# A nanobody against a bacterial DUF3791 protein

The surface this nanobody covers is a largely helical patch on a bacterial DUF3791 domain-containing protein, where tyrosines and aliphatic side chains lie among charged ones. All structures and binding outcomes here are computer predictions, not measurements.

Target sequence: MSESTQIIYMQTRLVRLMSEETGASIAAVATQFKEQGVFHYIKRMWDLFHIEGDQAVLEDIRQYLKSKGV

Starting nanobody: QVQLQESGGGLVQAGGSLRLSCAASGSVRFITVAGWYRQAPGKQRELLASISAAGRTLYADSVKDRFTISRDNAKNTVYLQINSLKPEDTAVYYCNSDVVLSSGTTGDYWGQGTQVTVSS

This is the structural model for those sequences.
């Protein structure tokens, strides 16, 4: 499986997990991730994120969003 | 316009230490992620260390006992402490950062590099 495909799987999984945690719809989370650059951030952080558990990655994304003022 | 500037390189004896800095200047709100890389002549650039928005770190096996990455968000600066230096550590050291601008948009930037030369 290519690295780009693995990144897409992680991006998709994290949208679902954030939706479950926050109660927001999948569409709302996906829109926020797109508008706030979260998909790009996941790709940029792939070297670290792919070896960590999903909860640690979600915590990092929450800090990223906080730094953007959301 | 955002710029990353590395500093702290130089000539050092084997066994010595240096602290490299990577300062983001311009309309910078926050550094989201940063990495330190090095490239010796004739070799491929290698990732040494990275630090996430939450401060989580990753190190290459070759350096994890000797190098420490850290950040100072108030100064928009990332550091690499490099200890127990060996002649094999001689290279140009680069920082790469994903930066949130004052506008709220995000950009990916490289510095120009700082030379580290370790004499035997």
């Amino acid at each position: 499986m290519s690295e780009s495909t693995q990144i897409i799987y992680m991006q998709t999984r994290l949208v679902r997990l954030m939706s479950e945690e926050t109660g927001a719809s999948i569409a709302a989370v996906a829109t926020q991730f797109k508008e706030q650059g979260v998909f790009h951030y996941i790709k940029r952080m792939w070297d670290l994120f792919h070896i960590e558990g999903d909860q640690a990655v979600l915590e990092d994304i929450r800090q990223y969003l906080k730094s953007k003022g959301v | 316009q955002v710029q990353l500037q590395e500093s702290g390189g130089g000539l050092v004896q084997a066994g010595g230490s240096l602290r490299l800095s990577c300062a983001a200047s311009g309309s910078v709100r926050f550094i989201t992620v940063a990495g330190w890389y090095r490239q010796a002549p004739g070799k491929q650039r290698e990732l040494l260390a990275s630090i996430s928005a939450a401060g989580r770190t990753l190190y290459a096996d070759s350096v994890k006992d000797r190098f420490t990455i850290s950040r100072d968000n108030a100064k928009n600066t990332v550091y690499l402490q490099i200890n127990s230096l060996k002649p094999e550590d001689t290279a140009v050291y680069y920082c790469n950062s994903d930066v949130v601008l004052s506008s709220g948009t995000t950009g990916d930037y490289w510095g120009q590099g700082t030379q580290v030369t370790v004499s035997s």

Numbering is sequential along each chain, without an antibody scheme. Each step makes substitutions in the binder and is compared with the reference, the best design so far.

## CDR1 and CDR2 around the tyrosines

What do T32L and S52R do together? Binder T32 rests on target Y41 and Y64, while S52 touches target M45 and hydrogen-bonds to D60. The pair is expected to hurt badly. No reliable pose emerges, perhaps because the larger side chains lack room.

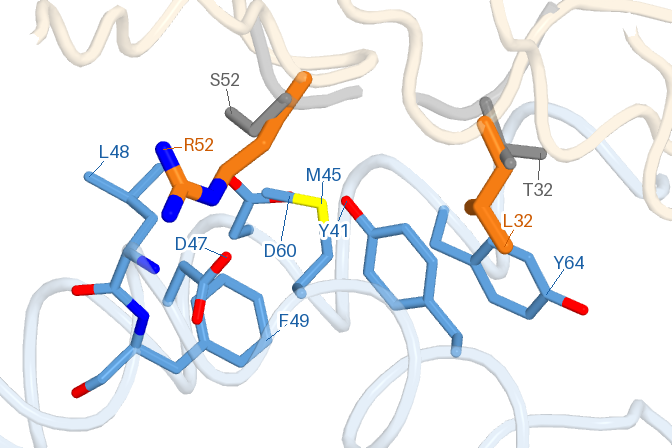
T32L and S52R overlaid on the earlier pose near target Y41, M45, D60 and Y64, with old side chains gray, new ones orange and target residues blue. Dashes in these pictures mark polar contacts in a single prediction; the text follows the consensus of the predictions, so the two can differ.

How do A53K, A54H and R56D fare? Binder A53 lies against target Y41 and Y64, A54 meets D60 and Q63, and R56 forms a salt bridge with E52. Heavy harm is expected, and the binding mode becomes uncertain. An aspartate near the target's acidic E52 could be repelled, but no substitution is isolated.

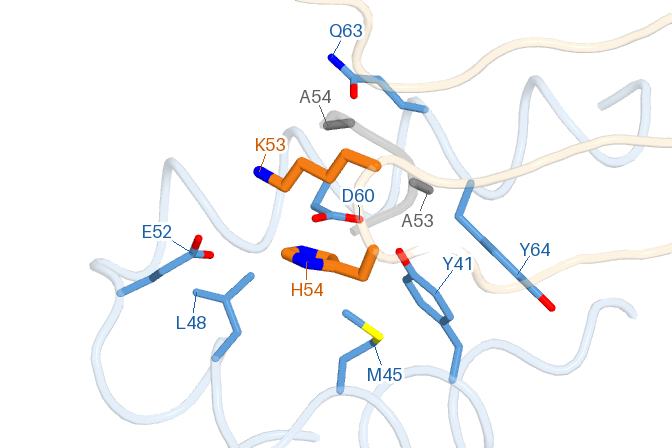
A53K and A54H with target Y41, D60, Q63 and Y64.

What about A53I with R56N, replacing that same alanine on the tyrosines and the arginine paired with target E52? This is expected to help and becomes the reference. I53 keeps the backbone hydrogen bond to target Y41 and also reaches Q63, while N56 gives up the salt bridge and hydrogen-bonds to target D60. Fuller packing or the new bond could be responsible.

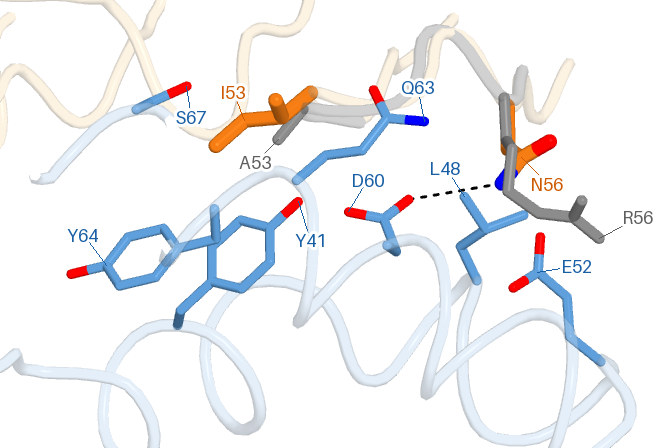
A53I and R56N with target Y41, E52, D60, Q63 and Y64.

What happens with S52F alone, at the serine beside target M45 and D60? It is expected to hurt severely, and the binder has no dependable placement. Phenylalanine cannot replace the hydroxyl's hydrogen bond and is probably too bulky here.

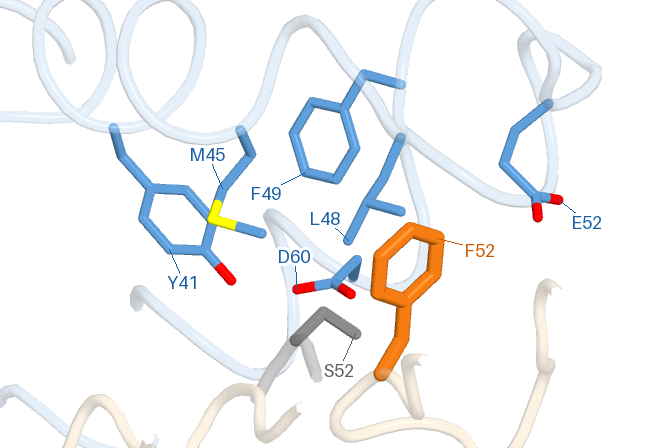
S52F with target M45, L48, F49 and D60.

## CDR3 beside target K68 and R44

Do S103D and G104L matter? Binder S103 has no stable contact, and the G104 backbone hydrogen-bonds to target K68. Little change is expected, so the reference stays. D103 finds no lasting partner and L104 keeps the bond, which needs no particular side chain.

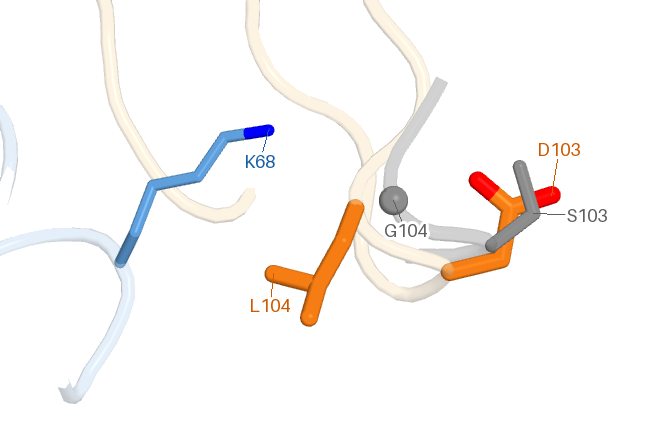
G104L and S103D with target K68.

What follows from N96W, where the asparagine hydrogen-bonds to target R44? The substitution is expected to hurt greatly. Tryptophan lies against the arginine without that bond, and binder V33 and D98 lose their packing on it. The large ring seems to disturb its neighbors.

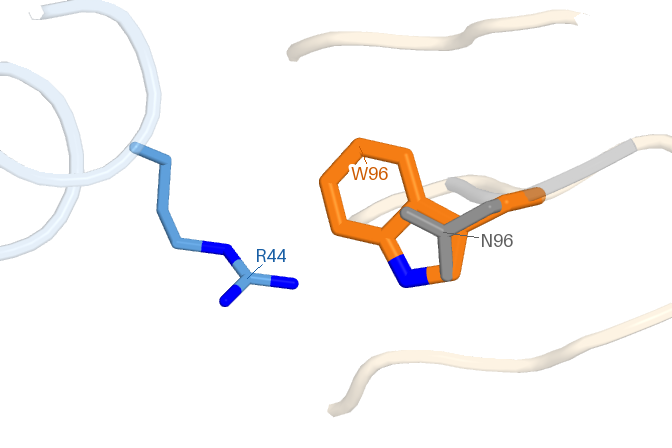
N96W with target R44.

How does D108N fare, given the aspartate's salt bridge with target R44? It is expected to help and is carried forward. N108 only grazes the arginine, so the contacts do not explain the gain.

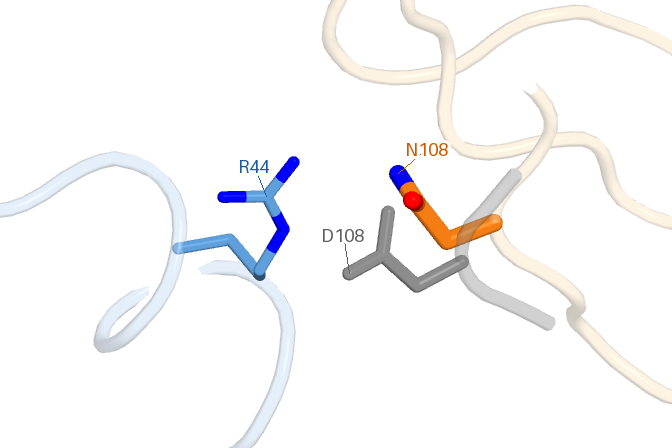
D108N with target R44.

## The margins of the interface

What does T57A do to a CDR2 position that merely brushes target L48? The expectation is that it helps, making this the new reference. Alanine is just as peripheral, and binder N56 loses its contacts with target E52 and D60. The cause of the improvement is unclear.

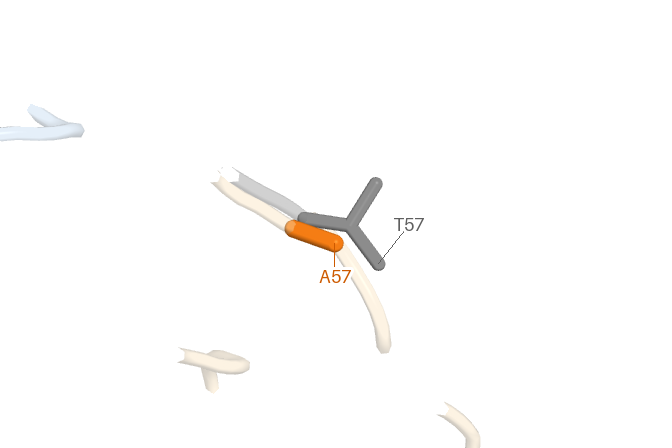
T57A, with no target residue close enough to draw.

And T105S, at a CDR3 threonine with no persistent target contact? Binding is expected to stay about the same, and the substitution is not kept. Serine likewise finds no steady partner, although binder R29 stops packing against target K68.

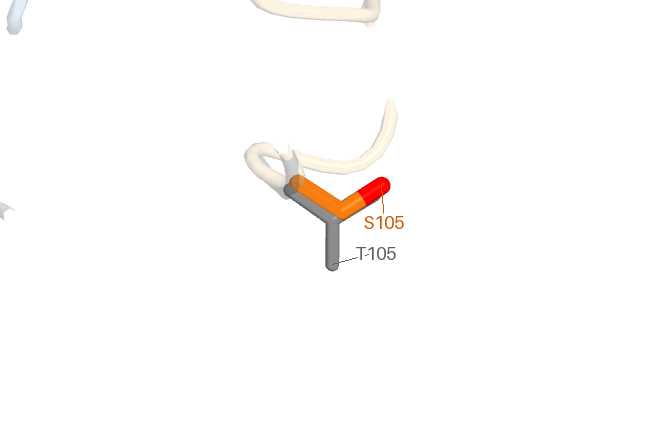
T105S, with no target residue near enough to show.

## CDR1 and its neighboring loops

What comes of F30A, V33A and T106V? In the reference, binder F30 covers target Y64, S67 and K68, V33 sits on R44 and M45, and T106 has no stable contact. The combination is expected to help, and all three enter the reference.

A30 only skims target S67, A33 retains the valine's partners, and V106 settles against target K68. Binder N96 hydrogen-bonds to target R44, while R29, S52 and I53 shed some packing. Smaller CDR1 side chains may ease the fit, or valine may suit the lysine's hydrocarbon stem; their shares cannot be separated.

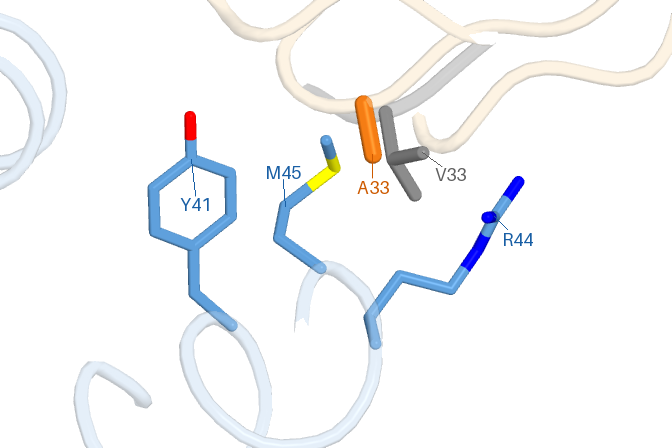
V33A with target Y41, R44 and M45.

How do A30T and T32R compare, with A30 just grazing target S67 and T32 on both tyrosines? They are expected to hurt considerably. T30 remains marginal. R32 hydrogen-bonds to target Y64 and the Q36 backbone but leaves Y41, and binder G104 loses its bond to target K68. The new bonds apparently do not repay those losses.

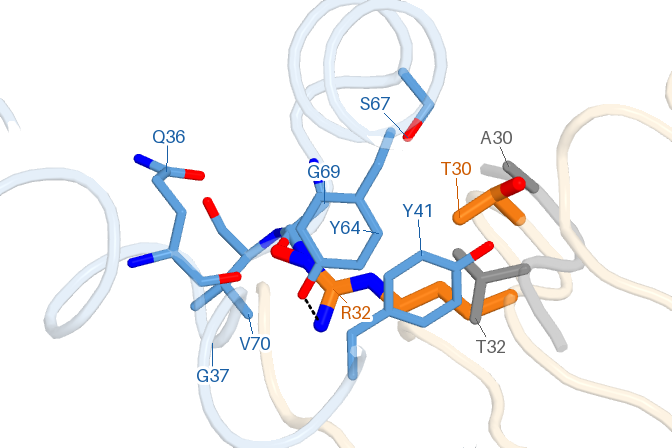
T32R and A30T with target Q36, Y41, Y64 and S67.

## CDR2 and the stretch around target D60

What is the effect of S52D, A54G and G104T? Binder S52 hydrogen-bonds to target D60, A54 rests against it, and the G104 backbone bonds to target K68. This set is expected to hurt sharply, leaving no trustworthy pose. Placing one aspartate against another is a plausible cause, though the other substitutions may contribute.

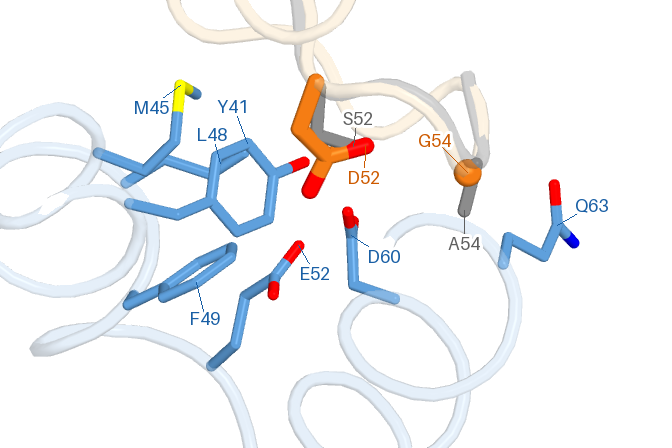
S52D and A54G overlaid on the earlier pose, with target M45, D60 and Q63.

Do A57D and L58V change things? Binder A57 is at the fringe of target L48, and L58 contacts D47 and L48. No real difference is expected, and neither is retained. D57 stays peripheral and V58 keeps the leucine's partners, suggesting that a shorter hydrophobic side chain suffices.

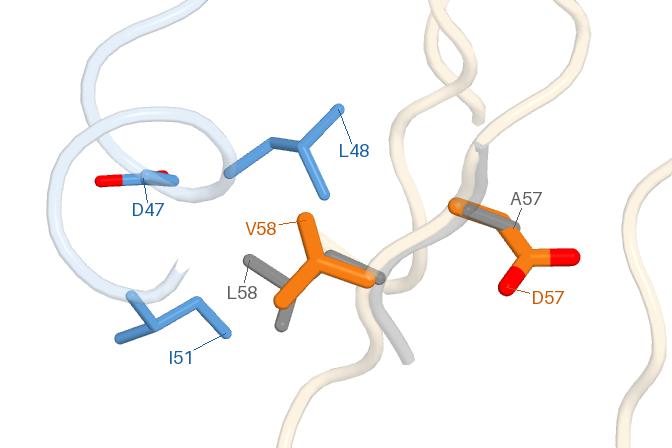
L58V and A57D with target D47, L48 and I51.

What does I51F do, where isoleucine hardly reaches target M45? It is expected to hurt, plainly though not drastically. Phenylalanine is no more engaged, while binder N56 gains contact with target L48 and N96 a backbone bond to R44. These contacts do not explain the loss; position 51 may instead support the nanobody's own structure.

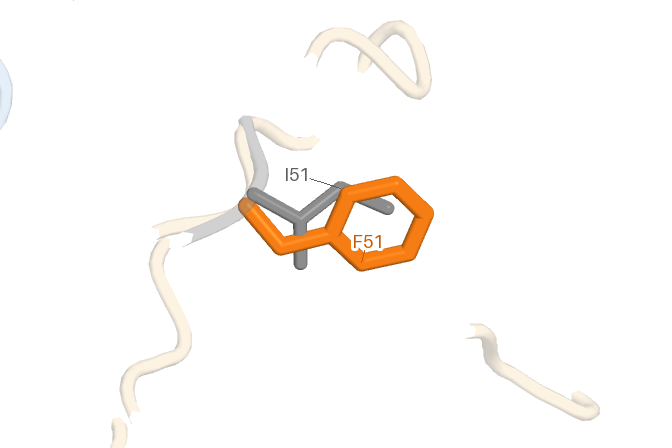
I51F, with no target residue within drawing distance.

How about A54P with N108Y? The alanine touches target D60, and the asparagine has only faint contact with R44. A large setback is expected. P54 also reaches target Q63 and Y108 remains marginal, so no lost contact accounts for it. Proline might strain the CDR2 turn, but it is not tested alone.

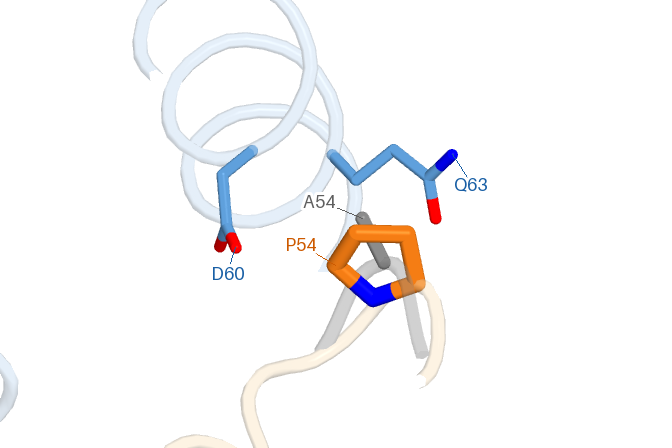
A54P with target D60 and Q63.

## Across CDR1 and CDR2

What results from R29I, A30L and I51R? Binder R29 hydrogen-bonds to the backbone of target K68, while A30 and I51 lightly touch target S67 and M45, respectively. Together they are expected to hurt a great deal. L30 now packs against S67 and R51 stays marginal, but I29 loses steady contact and binder T32 leaves target Y41. Losing the arginine's bond may be part of the cost.

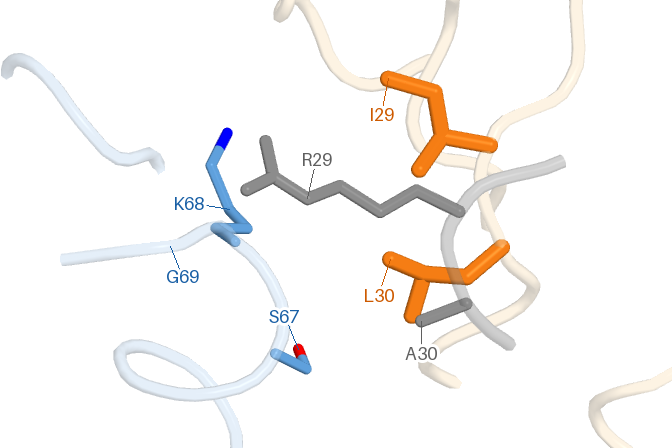
R29I and A30L with target S67, K68 and G69.

What happens when I51M, at the edge of target M45, accompanies S52N, at the serine bonded to target D60? The pair is expected to hurt substantially. M51 remains peripheral, while N52 keeps the bond and presses against target M45, L48 and D60. That extra contact may reflect crowding, although the methionine could also be responsible.

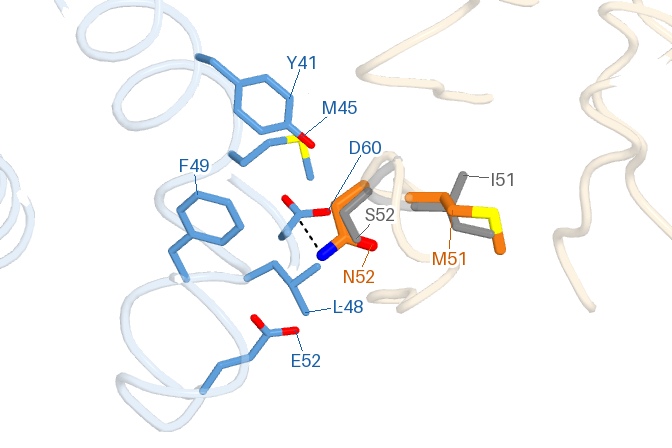
S52N and I51M with target M45, L48 and D60.

How do A33W and N56W fare? In the reference, A33 lies on target R44 and M45, and N56 touches E52. These are expected to hurt heavily. W33 keeps the alanine's partners, W56 shifts to target L48, and binder N96 loses its hydrogen bond to target R44. Bulk near that arginine may again be disruptive.

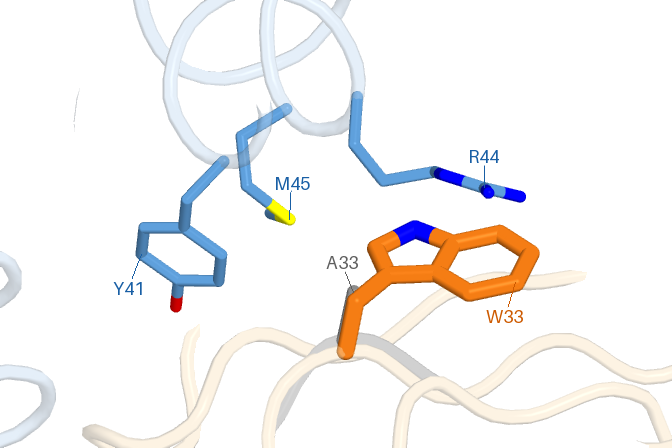
A33W with target Y41, R44 and M45.

## What this surface wants

The best design carries F30A, V33A, A53I, R56N, T57A, T106V and D108N. It has a confidently modelled interface and is predicted to bind far better than the start.

Final nanobody: QVQLQESGGGLVQAGGSLRLSCAASGSVRAITAAGWYRQAPGKQRELLASISIAGNALYADSVKDRFTISRDNAKNTVYLQINSLKPEDTAVYYCNSDVVLSSGTVGNYWGQGTQVTVSS

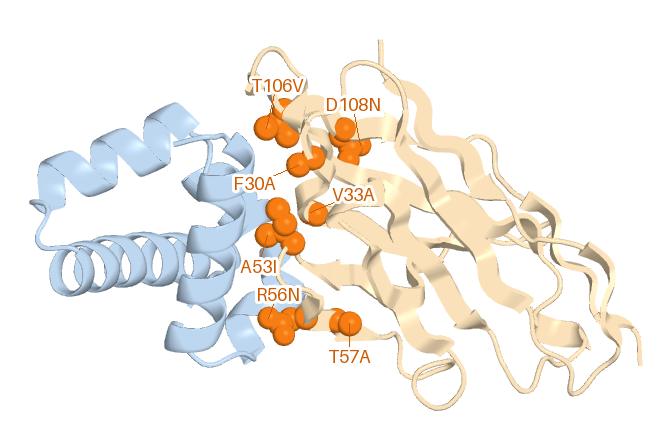
The final complex, with the target pale blue, the binder pale orange and side chains that differ from the start as orange spheres.

The predictions favor compact side chains against the target's helices. Binder T32 covers target Y41 and Y64, A33 meets R44 and M45, and A54 touches D60. Larger aliphatic groups suit position 53, against target Q63 and Y64, and position 58, against D47 and L48. Near target K68, the favored design combines V100 and V106 with hydrogen bonds from R29 and the G104 backbone.

The polar anchors are binder S52, bonded to target D60, and N96 and D98, which engage target R44. Every variant replacing S52 is predicted to be much worse, though only phenylalanine is tested alone. The predictions also favor keeping I51, with alanine at 57 and neutral asparagine at 108, while positions 103 and 105 appear tolerant.

Avoid large rings at binder positions 51, 52 and 96, and be wary of bulk at 32 and 33 or acidic groups facing target D60 and E52. On this surface, added contacts often fail to improve predicted binding.